# Shaping a minibinder against Integrator complex subunit 14

This site on Integrator complex subunit 14 posed two chemical problems. An exposed strand edge offered backbone hydrogen bonds, while the neighboring helices and sheet presented hydrophobic side chains bordered by polar and charged ones. A 68-residue minibinder had to suit both. All structures and outcomes here were computed, so experiments might show different effects.

Target sequence: MPTVVLMDSSLSMTRPVSVEGSEEFQRKNLAVHGLTMLFEHMATNYRLEFTSLVAFSSLWELMVPFSRDYNTLQEALNNLEDFDKTCLEAALQGVSNVVQQEWGTSCPCQVVLVTDGALGIGRGSLRHSLQTVKQRVEDKKFPLPFPFPSKLYVMCIANAEEVL

Starting binder: QKPDFYYVFEKYEGNKVKTAIVSSNGKLVKYGVSNFDDDYYYYYYDDFDFDDFDYDNHGGLLIRAFLR

Backbone model:
């Protein structure tokens, strides 16, 4: 099953985080660490599966086309630059375009989203963005607003005020 | 004493969304299940099973990767 990794490359991802009282890390460092472990696991246990890396901020960019080369994926991940703002609709558009171009509409795909954006219901949030894109899809054959069978996995880095 | 951040892990499959909120120390704070199309959320404290996120190879892996 092919996988698309959507990595938030917005400027908010450069904000410091407190880890055990230290603020030497940025949000993106946590994201890159987690995705590095994911790529290592996939290279060991799913070496025949294809993975793509898409970066997004206000726009989206295909960083690595679908590949089994996890070293290339890791290097692209390590060299991502940060831009402007988080637009989750752009991320959703990016994955739809990238998957449909390579696999069409019949191949099940896994989508992994890594972001510091809001997940709730407010404007610009993930839920709102999914619902907005779903309303524009003419064929609502699938529960998620992608033109293919999908599962969506999310890791969000959030403030205490956003989740408590 | 609160961490500055939390991990929020979600899995969207079919109409279901499973959500786990994990502190920076790797402690489960909350979890719940909702429907994608609903505004309805509820959380189950103390009953969350991380293995539920692990049944598809990638959801549980993502949690484990970010906790390690």
């Amino acid at each position: 099953m092919p996988t698309v990794v959507l990595m938030d490359s917005s400027l908010s991802m450069t904000r410091p985080v407190s880890v055990e009282g230290s603020e030497e890390f940025q949000r993106k460092n946590l994201a890159v660490h987690g995705l590095t472990m994911l790529f290592e696991h996939m290279a060991t246990n799913y070496r025949l599966e294809f993975t793509s890396l898409v970066a997004f901020s206000s726009l989206w960019e295909l960083m690595v086309p679908f590949s089994r080369d996890y070293n290339t994926l890791q290097e692209a991940l390590n060299n991502l630059e940060d831009f402007d703002k988080t637009c989750l609709e752009a991320a959703l558009q990016g994955v739809s375009n990238v998957v449909q171009q390579e696999w069409g509409t019949s191949c099940p795909c896994q989508v992994v989203l890594v972001t510091d954006g809001a997940l709730g219901i407010g404007r610009g949030s993930l839920r709102h963005s999914l619902q907005t894109v779903k309303q524009r899809v003419e064929d609502k054959k699938f529960p998620l607003p992608f033109p293919f069978p999908s599962k969506l996995y999310v890791m969000c880095i959030a403030n205490a005020e956003e989740v408590l | 004493q609160k961490p500055d951040f939390y991990y929020v892990f979600e899995k969207y499959e079919g109409n279901k969304v499973k959500t786990a909120i994990v502190s920076s120390n790797g402690k489960l704070v909350k979890y719940g299940v909702s429907n994608f199309d609903d505004d309805y959320y509820y959380y189950y404290y103390d009953d969350f099973d991380f293995d539920d996120f692990d049944y598809d190879n990638h959801g549980g892996l993502l949690i484990r990767a970010f906790l390690r």

Initially, the binder's first strand paired with the target's strand from Leu152 to Ala158, and its helix lay against the target's Gly34, Leu38 and Met155. Each candidate mutated the working design, the best binder so far, and was compared with it.

## Lys11 to Glu, Tyr55 to Asp, Ala65 to Ser

These mutations were predicted to be neutral for binding. On the first strand, Glu11 removed a like-charge pairing with the target's Lys151 and still touched its Tyr153. In the helix, Ser65 kept the target's Met37 but exchanged Gly34 for Leu38. Loop position 55 made no lasting contact.

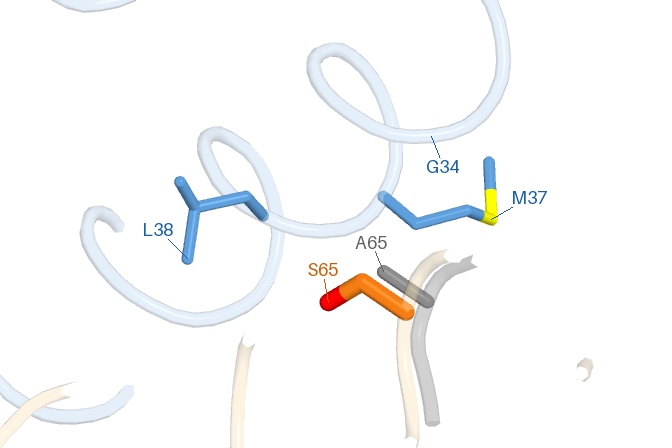
Ala65 to Ser near the target's Gly34, Met37 and Leu38, with the old side chain gray, the new one orange and target residues blue. Dashes in these pictures mark polar contacts in a single prediction; the text counts only contacts that most of the models share.

## Lys2 to Glu, Phe5 to Tyr, Phe9 to Leu

Modelled binding held steady. Strand residues Tyr5 and Leu9 kept their predecessors' partners, the target's Val17 and Leu30 for the former and Met155 for the latter, suggesting that similar hydrophobic groups sufficed. Position 2 stayed off the interface.

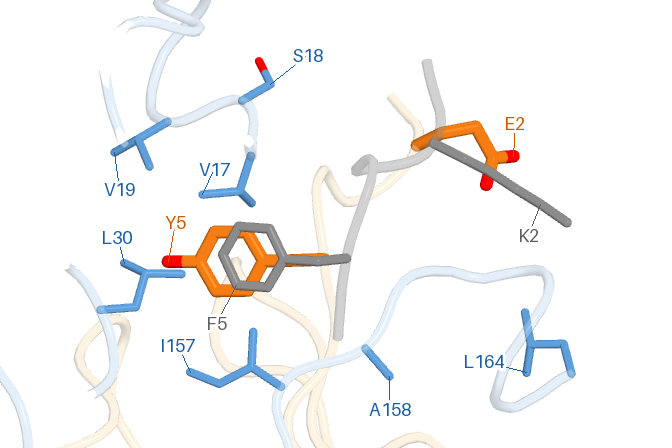
Phe5 to Tyr and Lys2 to Glu, with target residues including Val17 and Leu30.

## Glu13 to His, Asp38 to Asn, Tyr41 to Gln

According to the prediction, this candidate held the target no better or worse. His13 still touched the target's Lys151, but without a salt bridge. In the loop, Gln41 lost contact with the target's Arg127, while Asn38 gained a backbone hydrogen bond to it.

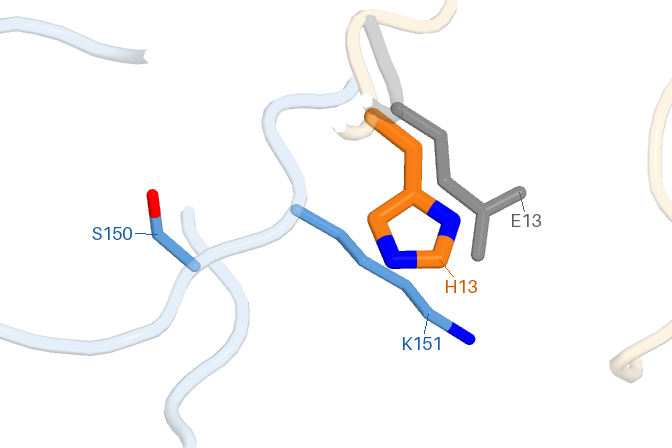
Glu13 to His beside the target's Ser150 and Lys151.

## Val8 to Arg, Asp56 to Pro, Arg68 to Lys

Computed affinity stayed on a par with the working design. Arg8 retained the strand's backbone bond to the target's Cys156, which required no particular side chain. Pro56 gave up polar links to the target's Lys151 and Tyr153, while terminal Lys68 gained a backbone bond to its His33.

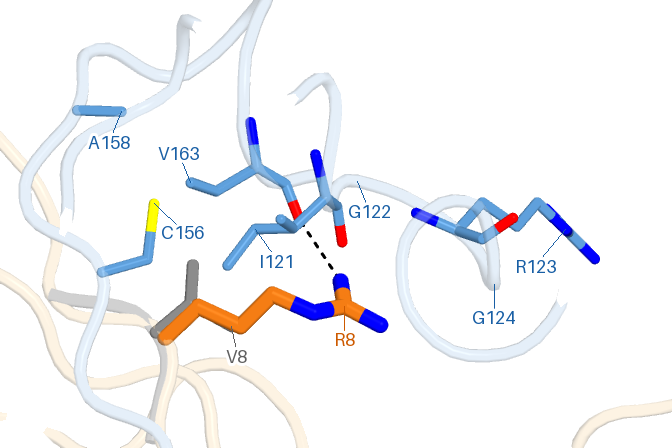
Val8 to Arg near the target's Cys156, Ala158 and Val163.

## Pro3 to Val, Asp39 to Leu, Arg68 to Gly

Predicted affinity seemed unchanged. All three positions lay in loops and at most grazed the target, before or after mutation, so probably little was at stake.

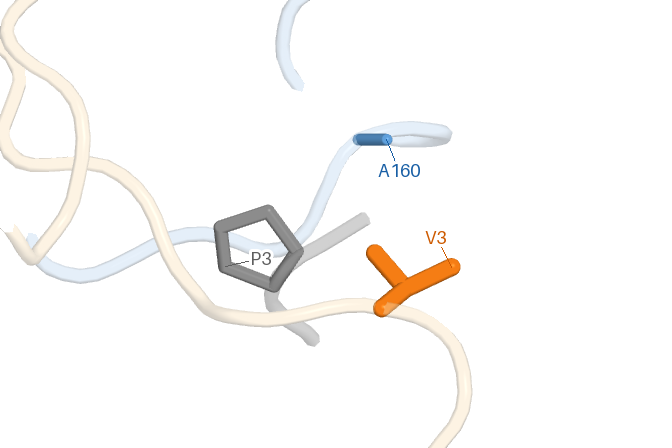
Pro3 to Val, shown with the target's Ala160.

## Phe36 to Ala, Leu61 to Thr, Leu62 to Met

This combination was neutral for modelled binding. Ala36 surrendered loop packing against the target's Leu130. In the helix, Thr61 traded contact with the target's Leu38 for a hydrogen bond to His41. Flexible, nonpolar Met62 reached that leucine and kept the target's Met155, perhaps compensating.

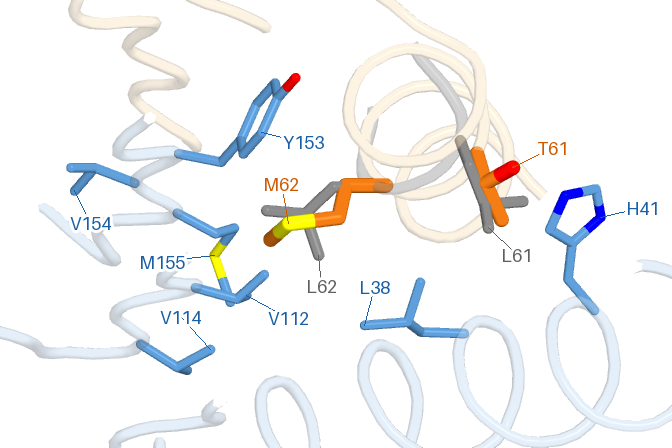
Leu62 to Met and Leu61 to Thr near the target's Leu38, His41 and Met155.

## Asp4 to Pro, Thr19 to Arg, His58 to Pro

Binding rose in the model, and this candidate became the working design. At the start of the helix, Pro58 gave up histidine's hydrogen bond to the target's Gln110 but nestled against its Leu38, Gln110, Val112 and Tyr153. Proline suits a helix's first turn, and its nonpolar ring plausibly fitted this patch.

On the second strand, Arg19 made a new hydrogen bond to the backbone of the target's Gly122. Pro4 kept the loop's contact with the target's Ser18. No mutation could be credited alone.

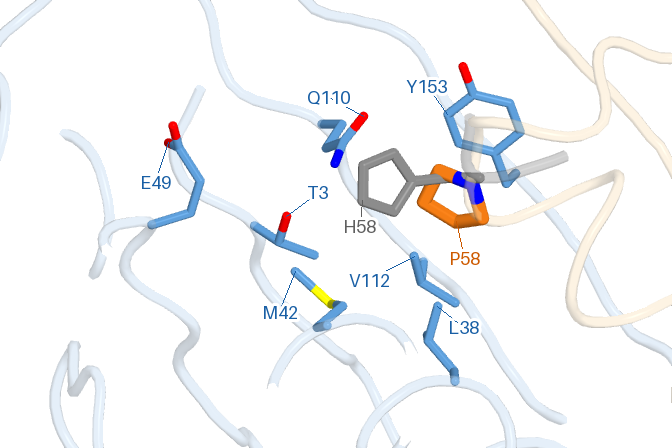
His58 to Pro among the target's Leu38, Gln110, Val112 and Tyr153.

## Phe36 to Gly, Tyr41 to Glu, Asn57 to Ser

The prediction left the binder's hold about the same. Gly36 lost the ring that had covered the target's Leu130 and Leu144, and Glu41 left its Arg127. Just before the helix, Ser57 added a hydrogen bond to the target's Tyr153. Either the ring was dispensable or new contacts offset its loss.

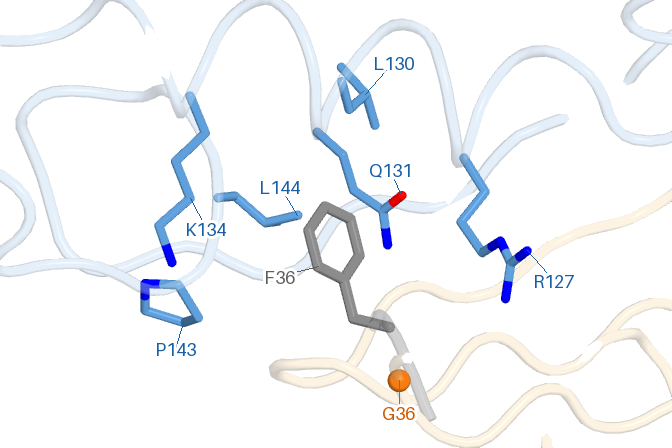
Phe36 to Gly near the target's Arg127, Leu130, Gln131 and Leu144.

## Glu13 to Gln, Phe36 to His, Phe66 to Asn

These mutations brought a loss in predicted affinity. Phe66 had reached from the helix to the target's Leu30, His33, Gly34 and Met155, whereas small, polar Asn66 only brushed the methionine. Gln13 lost its salt bridge and His36 most of its packing, but similar losses had been tolerated earlier, making position 66 the likeliest cause.

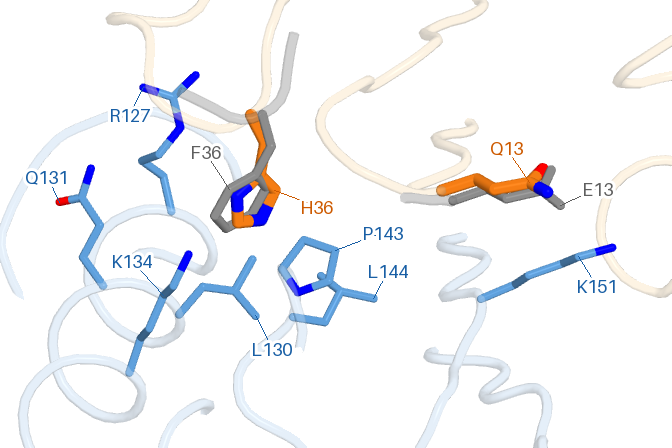
Phe36 to His and Glu13 to Gln, with the target's Leu130, Leu144 and Lys151.

## Tyr7 to Leu, Lys11 to Ile, Glu13 to Gln

Computed affinity appeared far lower. Tyr7 had extended from the paired strand to the target's Leu30, Met155 and Ile157; shorter Leu7 no longer reached Leu30. Ile11 still touched the target's Tyr153, and Gln13 again lacked the salt bridge. Losing the aromatic ring was a plausible cause, though it was not tested alone.

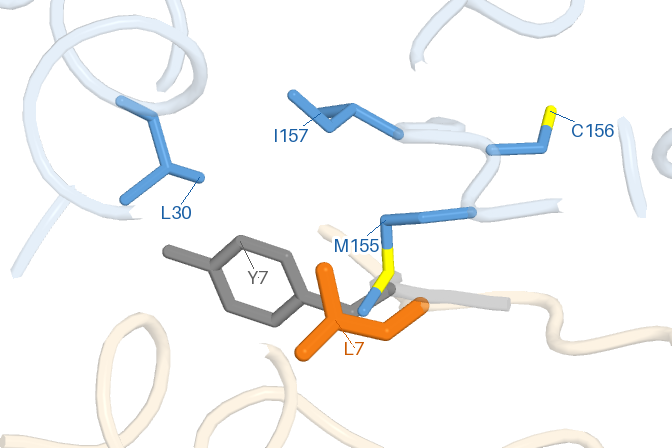
Tyr7 to Leu beside the target's Leu30, Met155 and Ile157.

## Lys11 to Ala, Glu13 to Thr, Arg19 to Thr

This set was predicted to be neutral. Ala11 and Thr13 still touched the target's Tyr153 and Lys151, respectively, so neither position seemed to need a charge. Thr19 lost arginine's target contacts, hinting that those had not driven the earlier gain.

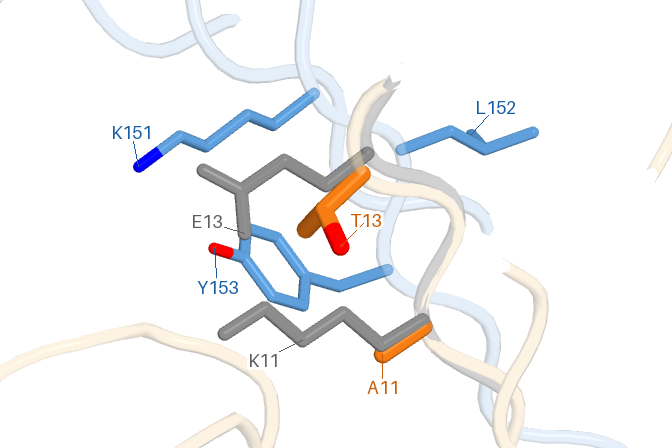
Glu13 to Thr and Lys11 to Ala beside the target's Lys151 and Tyr153.

## Tyr41 to Phe, Asp56 to Asn, Asn57 to Asp

Modelled binding improved, and these loop mutations entered the working design. Local contacts did not explain why: Phe41 only grazed the target's Arg127, Asn56 lost a backbone bond to its Tyr46, and Asp57 stayed against its Tyr153. Elsewhere, the binder's Pro4 left the target's Ser18 to pack against Ala160 and bond with its backbone. Aspartate often stabilizes the start of a helix, which may have helped at position 57.

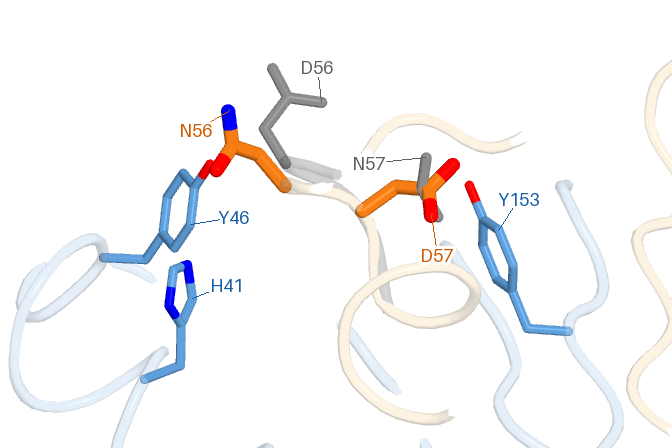
Asn57 to Asp and Asp56 to Asn near the target's His41, Tyr46 and Tyr153.

## Arg19 to Met, Asp39 to Asn, Asp57 to Leu

According to the prediction, this candidate held the target far less well. Positions 19 and 39 had little contact to lose. Leu57 only skimmed the target's Tyr153, and the binder's distant Pro4 lost its hold on the target's Ala160. Leucine cannot cap a helix as aspartate, asparagine or serine can, which may have unsettled the fit.

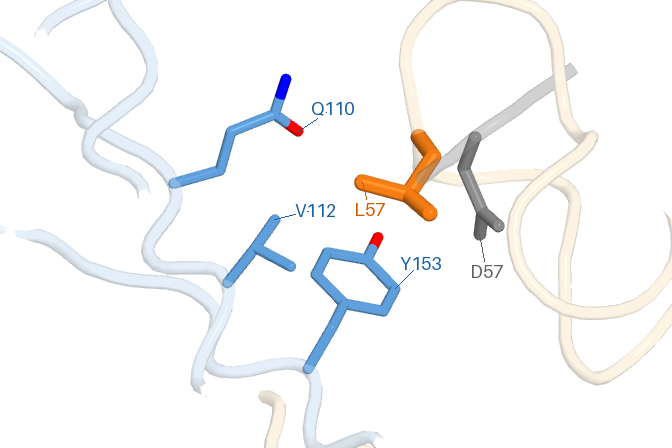
Asp57 to Leu near the target's Gln110, Val112 and Tyr153.

## Lys30 to Arg, Asp39 to Ser, Leu62 to Arg

Predicted affinity showed a large loss. Leu62 had rested against the target's Gly34 and Met155; Arg62 instead hydrogen-bonded to its His41. This nonpolar patch had accepted methionine but probably disfavored a charge. On the third strand, Arg30 also lost a bond to the backbone of the target's Val163, while Ser39 gained a backbone bond to its Arg127.

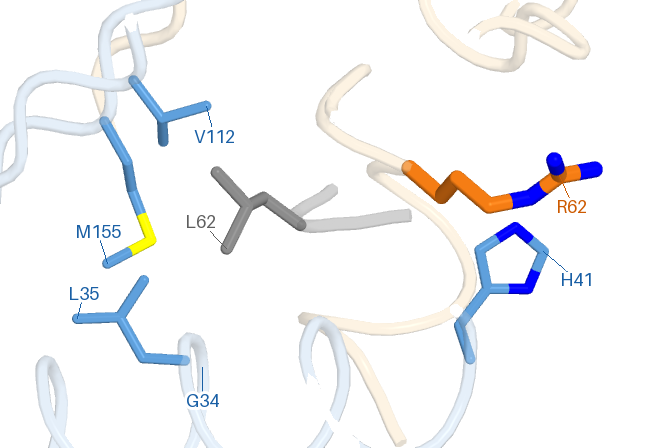
Leu62 to Arg near the target's Gly34, His41 and Met155.

## Asp57 to Thr, Ala65 to Gly, Phe66 to Met

Affinity seemed lower in the model. Gly65 lost packing against the target's Met37, and Met66 no longer touched its Gly34. Thr57 stayed against the target's Tyr153. Thinner packing and glycine's tendency to loosen helices could both have contributed.

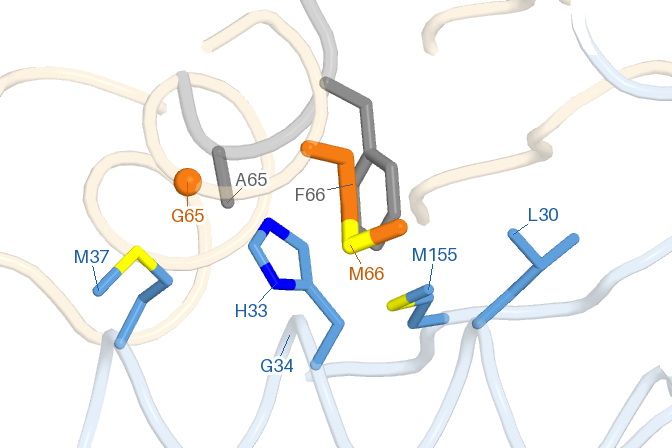
Phe66 to Met and Ala65 to Gly beside the target's Leu30, Gly34, Met37 and Met155.

## Pro4 to Glu, Lys11 to Arg, Phe66 to Tyr

These mutations were neutral for computed binding. Tyr66 preserved the ring's packing and added hydrogen bonds to the backbone of the target's Leu30 and Gly34, although the binder's Leu62 lost contact with the target's Met155. Glu4 kept the backbone bond to the target's Ala160, and Arg11 still touched its Tyr153.

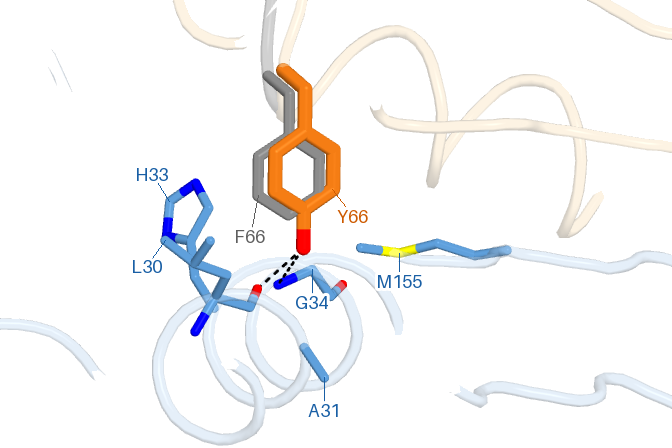
Phe66 to Tyr among the target's Leu30, His33, Gly34 and Met155.

## The final design and the target's preferences

The best design carried Asp4 to Pro, Thr19 to Arg, His58 to Pro, Tyr41 to Phe, Asp56 to Asn and Asn57 to Asp. It was predicted to bind far better than the starting design, with a confidently modelled interface.

Final binder: QKPPFYYVFEKYEGNKVKRAIVSSNGKLVKYGVSNFDDDYFYYYYDDFDFDDFDYNDPGGLLIRAFLR

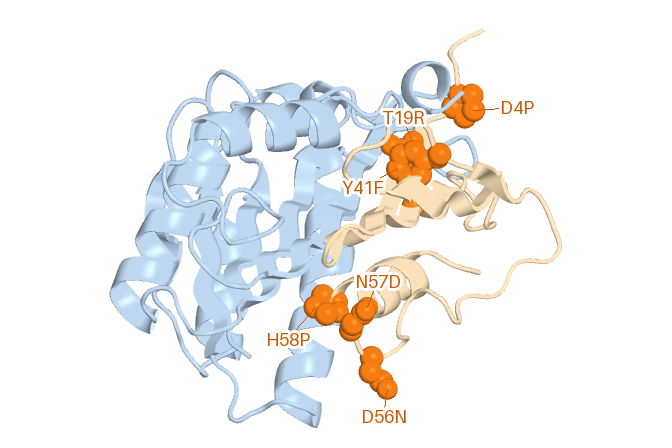
The final complex, with the target pale blue, the binder pale orange and side chains that differ from the start as orange spheres.

The predictions favored a binder whose residues 6, 8, 10 and 12 paired through the backbone with the target's strand edge. The binder's Tyr12, never varied, also covered the target's Leu126, Leu130 and Leu144. Around the target's Leu30, Gly34 and Met155, the preference appeared to be for aromatic rings at binder positions 7 and 66 and a nonpolar chain at 62. The helix fared best beginning with Asp57 and Pro58, while positions 11, 13 and 36 tolerated varied side chains.

Because mutations came in groups, these assignments remained inferences. The predictions argued against giving up the rings at 7 or 66, placing a charge at 62, or putting leucine at 57, and possibly against glycine at 65.